# Fitting a minibinder to the helical face of EspC

The binder covers a long, mostly helical surface of excreted virulence factor EspC (Type VII ESX diderm) from Pseudonocardiaceae. Leucines, methionines, alanines and aromatic rings line this surface, with charged groups scattered among them.

Target sequence, possibly one domain of the protein: MTDLSAAYEALRADAVRWDEAADALEEPRRALDGLHLGPPELSKWAVKAGLDQTYLQARTTMGDMIGKASETFRLISETLRQAADTYQREEEANLHTLKNTTK

Starting minibinder, 85 residues: NIAIKKQKELFKKMIPSIKNLKLLEKNGNAEEFEKFKEVVKSFVSITKEYLKAEKEEEEEDDDEEEEEEEEMLELAEELLEKLEQ

Predicted structure:
């Protein structure tokens, strides 16, 4: 009777873990928003070496990666929650059907 | 130096998140994760060249700026090690 309950509760616990992974990415995302380095902040030698372009490229790629990771983790979490909800509804429907319908 | 402090904060915030970013590698995004690793390696390499050029250009550093540079480079190396684990 409770084995299916443990199964969909485990799915919900996994969904929380994925949401926590996405939440943990918010601080690095905010740090990237603050990384604006160009000629006013960099010496002329650093700009000649291309550091302003390298920082922009790194910021863009890191931001894209963090955004993709966050989106992916939240999508996984939502999928797990929907699976848990489906399991629970099917189990409740099956129990109701068995009570009202002879096998 | 504002640039060094901002770079240090970036590495500080990224290091705890590496385990989460590695989940992308295991969930079918390995090509994008490899591209991320290449960008980080390039960023660290260019940062080292920047610091070398700044020391040659300025000739004088204070102790506080040198400490910030050392800490930032240590964070950068830690980030690279965790990415390659």
């Amino acid at each position: 009777m409770t084995d299916l309950s443990a199964a969909y509760e485990a799915l919900r616990a996994d969904a929380v873990r994925w949401d926590e992974a996405a939440d943990a990415l918010e601080e690095p995302r905010r740090a990237l928003d603050g990384l604006h380095l160009g000629p006013p902040e960099l010496s002329k030698w650093a700009v000649k070496a291309g550091l302003d372009q390298t920082y922009l490229q790194a910021r863009t790629t890191m931001g894209d990666m963090i955004g993709k990771a966050s989106e992916t983790f939240r999508l996984i979490s939502e999928t797990l929650r929907q699976a848990a909800d489906t399991y629970q509804r099917e189990e409740e429907a099956n129990l109701h059907t068995l009570k009202n319908t002879t096998k | 130096n504002i640039a060094i402090k901002k770079q240090k904060e970036l590495f500080k915030k990224m290091i705890p998140s590496i385990k989460n970013l590695k989940l992308l590698e295991k969930n079918g995004n390995a090509e994008e994760f490899e591209k991320f690793k290449e960008v980080v390696k390039s960023f660290v390499s260019i940062t080292k060249e920047y610091l070398k050029a700044e020391k040659e250009e300025e000739e004088e550093d204070d102790d506080e700026e040198e400490e910030e540079e050392e800490e930032m480079l240590e964070l950068a190396e830690e980030l690279l090690e965790k990415l390659e684990q």

Every structure and binding outcome here is computed, and nothing has been measured. Each step edits the binder and is compared with the reference, the best design so far.

## The target's loop and neighboring helices

Could Lys6Arg/Leu21Gln give the binder a tighter hold on the target? No, the predicted hold is looser. In the reference, binder Lys6 hydrogen-bonds to the backbone of target Gly34 and rests on Leu35, while binder Leu21 meets target Leu25. The variant cannot be placed reliably, so any cost of putting a polar glutamine against leucine remains an inference.

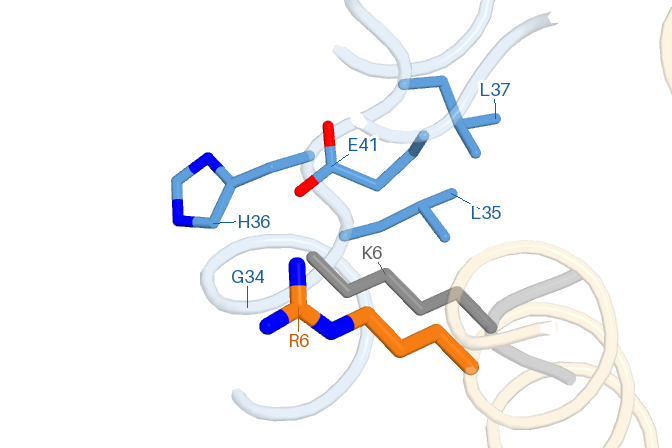
Lys6Arg near target Gly34, Leu35 and Glu41, with the old side chain gray, the new one orange and target residues blue. The close-ups each come from a single predicted structure, whose polar contacts are dashed; the description keeps to bonds found in a majority of the models.

What does Lys6Glu/Leu10Pro do to affinity? It sharply lowers predicted affinity. Binder Leu10 normally lies against target Leu32, but no dependable arrangement emerges for the variant. Proline may disrupt the binder's first helix, and reversing the charge at position 6 may add to the damage.

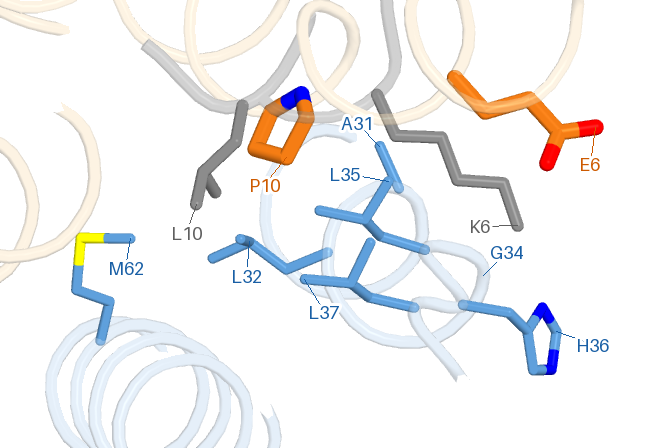
Leu10Pro and Lys6Glu beside target Leu32, Gly34 and Leu35.

Is binding diminished in the Lys13Leu/Ile46Leu variant? No, modelled binding is about the same, and the start remains the reference. Binder position 13 trades its salt bridge to target Glu27 for nonpolar contact with target Leu32 and Met62. Binder Leu46 keeps target Thr54 and adds Ala49, Gly50 and Leu51. These gains may offset the lost bridge.

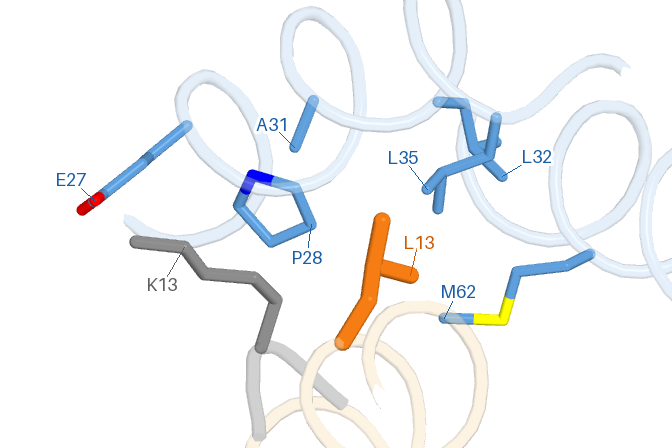
Lys13Leu among target Glu27, Pro28, Ala31 and Leu32.

## Around target Met65 and Lys68

Could Glu32Ala/Phe36His tighten the hold? No, a far looser hold is predicted. The edits remove binder Glu32's salt bridge to target Lys68 and replace the phenyl ring on target Met65 with a more polar one. Either could matter, and the variant's placement is too uncertain to show new contacts.

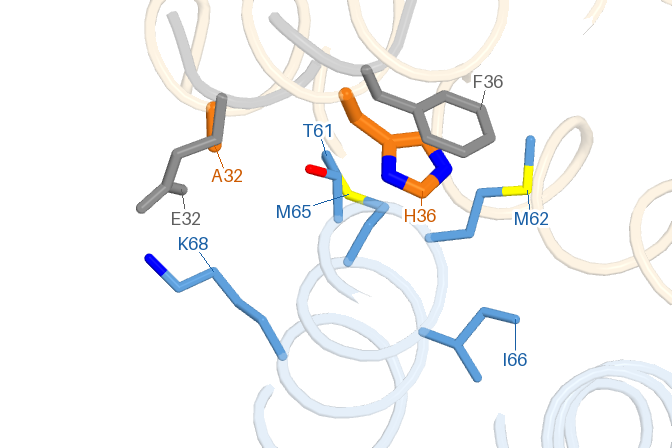
Phe36His and Glu32Ala, laid onto the earlier design's pose, near target Met65 and Lys68.

How does Lys6Tyr/Glu32Ile affect affinity? Computed affinity falls steeply. Isoleucine cannot form the bridge to target Lys68, and tyrosine may fit poorly where lysine meets target Gly34 and Leu35. With no trustworthy model of this complex, both explanations are tentative.

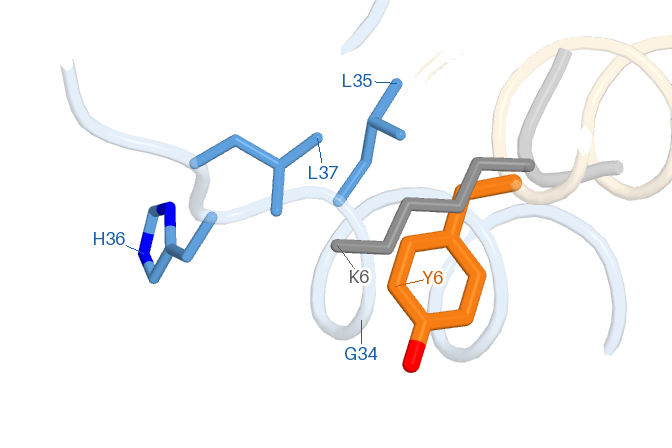
Lys6Tyr beside target Gly34, Leu35, His36 and Leu37.

## The target's aromatic patch and central helix

Is binding diminished with Leu24Trp/Val40Leu? Yes, it is predicted to be weaker. Binder Trp24 keeps target Ala69 and Thr72, adds Met65, Lys68 and Phe73, and hydrogen-bonds to Thr72. Binder position 40 loses only a glancing touch on target Met62. The contacts do not explain the decline, a reminder that more contact need not mean a better design.

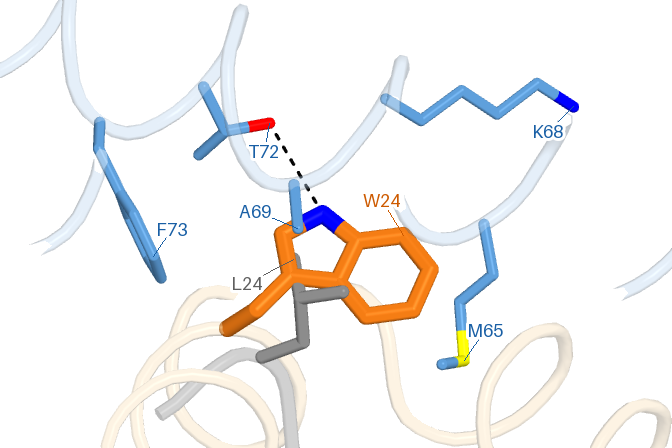
Leu24Trp against target Met65, Ala69, Thr72 and Phe73.

Could Asn20Tyr/Phe43Leu give a tighter hold? Yes, the predicted hold is far tighter, and this variant becomes the reference. Where binder Asn20 meets only target Ala21, Tyr20 also spreads across Ala24, Leu25 and Phe73, a nonpolar patch that plausibly suits a broad ring. Binder Leu43 retains target Tyr55 and Ala58 and adds Thr54. Farther away, binder Lys6 gains a hydrogen bond to the backbone of target His36. Neither edit can be credited alone.

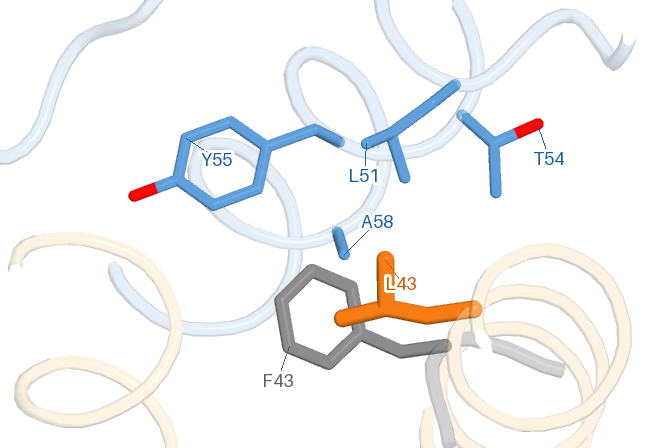
Phe43Leu beside target Leu51, Thr54, Tyr55 and Ala58.

What does Leu24Phe/Asn27Leu do to affinity? It raises predicted affinity, and both edits join the reference. Binder Phe24 keeps target Lys68, Ala69 and Thr72 while reaching Met65 and Phe73. Binder Asn27 only grazes target Trp18 and Ile76, whereas Leu27 settles against both and against Phe73. Together they appear to cover this hydrophobic patch more fully.

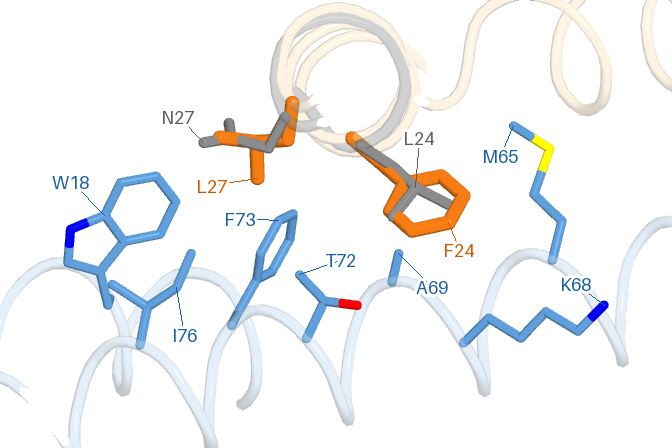
Leu24Phe and Asn27Leu against target Trp18, Met65, Phe73 and Ile76.

## The flanks of the interface

Is binding diminished in the Val39Ile/Ile46Leu variant? Yes, modelled binding weakens. Binder Ile39 meets target Gln57, Ala58 and Thr61, just as valine does. Binder Leu46 keeps target Leu51 and Thr54 but loses Ala49, and binder Lys6 loses its salt bridge to target Glu41. Side-chain branching at position 46 may matter in this reference.

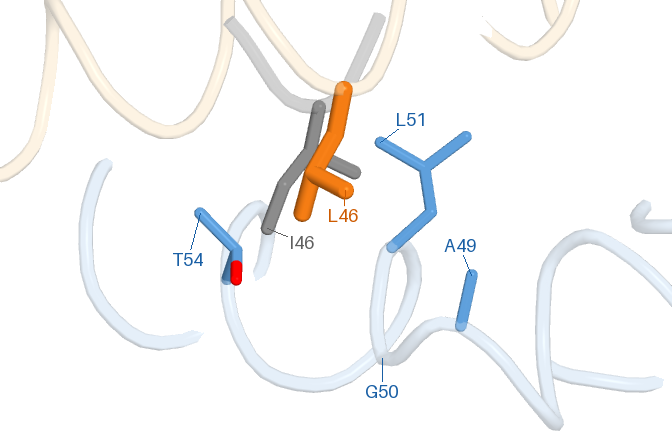
Ile46Leu near target Ala49, Gly50, Leu51 and Thr54.

Could Lys13Leu/Ser42Lys strengthen the hold? No, the expected hold stays similar. Binder Leu13 gives up the bridge to target Glu27 and picks up Leu32 and Leu35, while binder Lys42 leans more fully on target Thr54 than serine does. However, binder Leu10 and Met14 lose nonpolar contacts, so the changes may cancel.

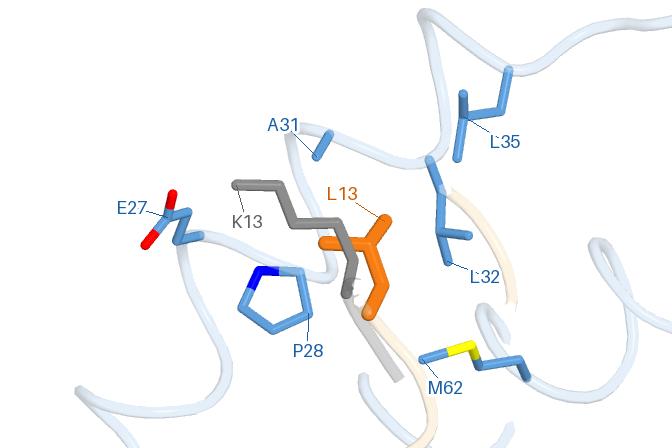
Lys13Leu near target Glu27, Ala31, Leu32 and Leu35.

What happens to affinity with Asn1Ser/Val39Ile? Predicted affinity is essentially unchanged. Binder position 1 has no lasting contact either way, and Ile39 keeps valine's partners. This suggests that Ile46Leu is the costly edit in the earlier Val39Ile/Ile46Leu pair.

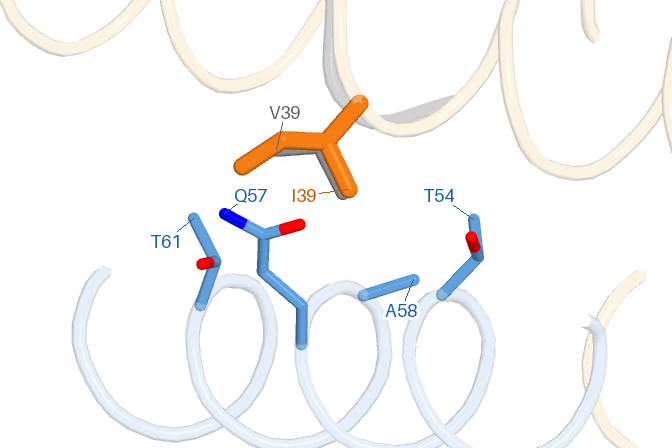
Val39Ile beside target Gln57, Ala58 and Thr61.

Is binding diminished by Glu25Lys/Asp63Glu? No, computed binding stays about level. Neither binder position engages the target steadily before or after, which probably explains why even a charge reversal is tolerated.

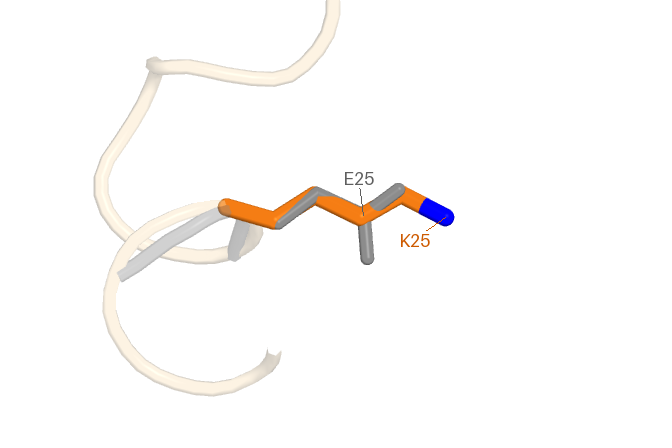
Glu25Lys, with no target residue close enough to draw.

Could Val39Gln/Glu58Phe give the binder a firmer hold? No, the modelled hold is similar. Binder Gln39 gains a hydrogen bond to target Thr61 but leaves Gln57 and Ala58, possibly an even trade. Binder position 58 rests on target Trp45 as either glutamate or phenylalanine.

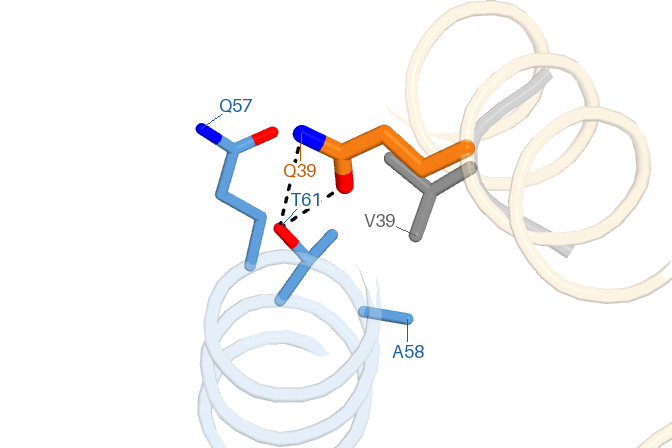
Val39Gln beside target Gln57, Ala58 and Thr61.

What does Lys13Leu/Glu65Ser do to affinity? It leaves predicted affinity much as it is. Binder position 65 makes no steady contact in either form. Binder Leu13 again exchanges target Glu27 for Leu32 and Leu35, while binder Leu10 loses target Leu32 and Met62. The leucine seems to redistribute contact without adding value.

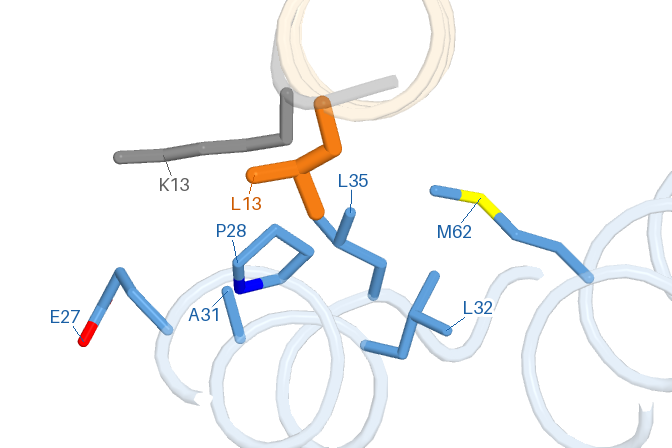
Lys13Leu among target Glu27, Leu32, Leu35 and Met62.

## Along the target's long helix

Is binding diminished in the Phe33Tyr/Ser42Gln variant? No, it is predicted to be about the same. Binder Tyr33 lies on target Met65 as phenylalanine does. Binder Gln42 makes fuller contact with target Thr54, while binder Val39 loses target Thr61, perhaps leaving little net change.

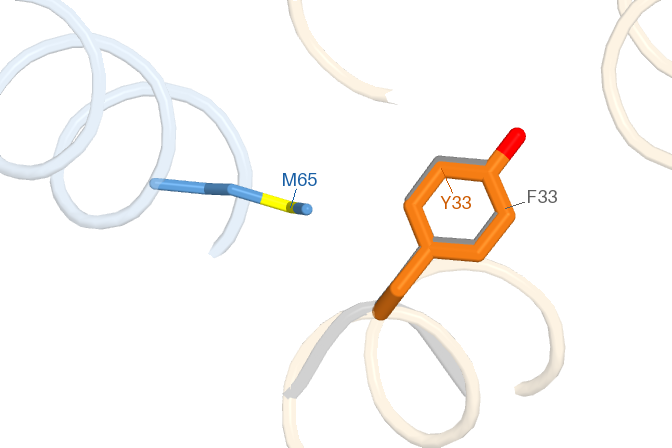
Phe33Tyr against target Met65.

Could Ile46Leu/Glu68Asp tighten the hold? No, the computed hold loosens. Binder position 68 has no steady partner either way. Binder Leu46 swaps target Ala49 for Gly50, and binder Glu54 and Glu57 lose target Trp45. Leu46 misses target Ala49 in both steps where the design declines and reaches it in the early neutral one, so that contact may matter.

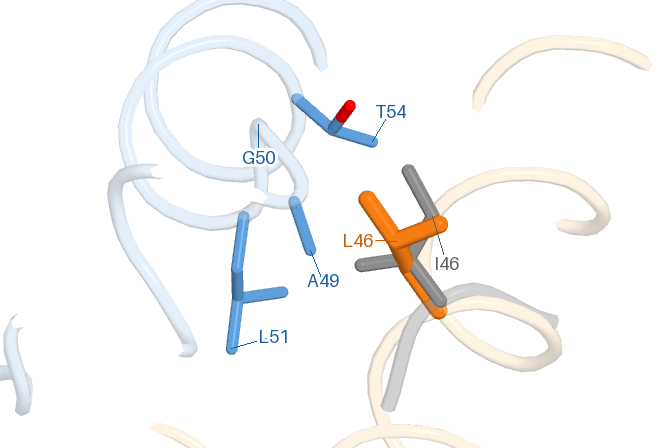
Ile46Leu beside target Ala49, Gly50, Leu51 and Thr54.

What does Met14Gly/Phe24Leu do to affinity? It lowers predicted affinity, so the reference stands. Binder Met14 lies against target Met62 and Ile66, whereas glycine scarcely reaches Met62 and may also loosen the helix. Binder Leu24 loses target Met65 and Phe73, and nearby binder Leu27 loses target Phe73 and Ile76. Both edits thin the hydrophobic contact, and their effects cannot be separated.

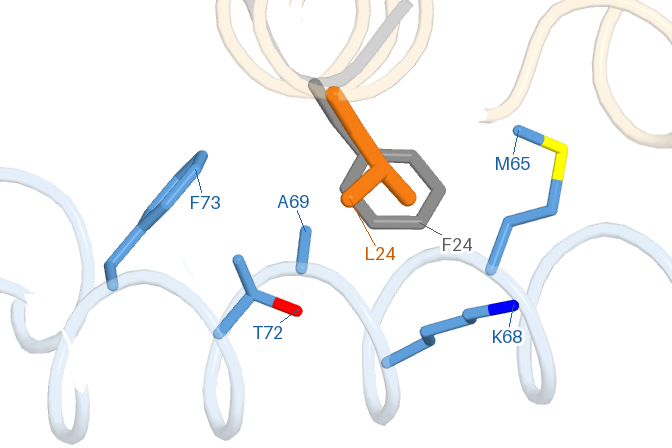
Phe24Leu near target Met65, Lys68, Thr72 and Phe73.

## The whole interface

The best design carries Asn20Tyr/Leu24Phe/Asn27Leu/Phe43Leu. It is predicted to bind far better than the start, and its interface is modelled with confidence.

Final sequence: NIAIKKQKELFKKMIPSIKYLKLFEKLGNAEEFEKFKEVVKSLVSITKEYLKAEKEEEEEDDDEEEEEEEEMLELAEELLEKLEQ

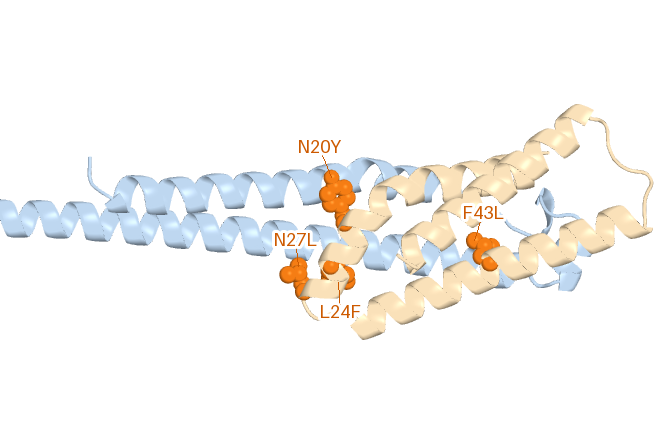
The final complex, with the target pale blue, the binder pale orange and side chains that differ from the start as orange spheres.

## What this target wants from a binder

The predictions favor broad hydrophobic coverage around target Trp18 and Phe73, supplied by aromatic rings at binder positions 20 and 24 and leucines at 23 and 27. Binder Leu10, Met14, Phe36, Leu43 and Ile46 extend the nonpolar contact along the target. The gains come from paired edits, so individual contributions remain uncertain.

The models also favor keeping binder Lys6 near the target's loop and Glu41, and binder Glu32 opposite target Lys68, although neither is edited alone. Binder positions 13, 33, 39 and 42 accept the alternatives tried without evident benefit.

The changes to avoid are those seen in designs predicted to bind more weakly: proline or glycine on the contact face of the binder's first helix, more polar residues at 21 or 36, tryptophan at 24 paired with leucine at 40, and leucine at 46 in the improved design.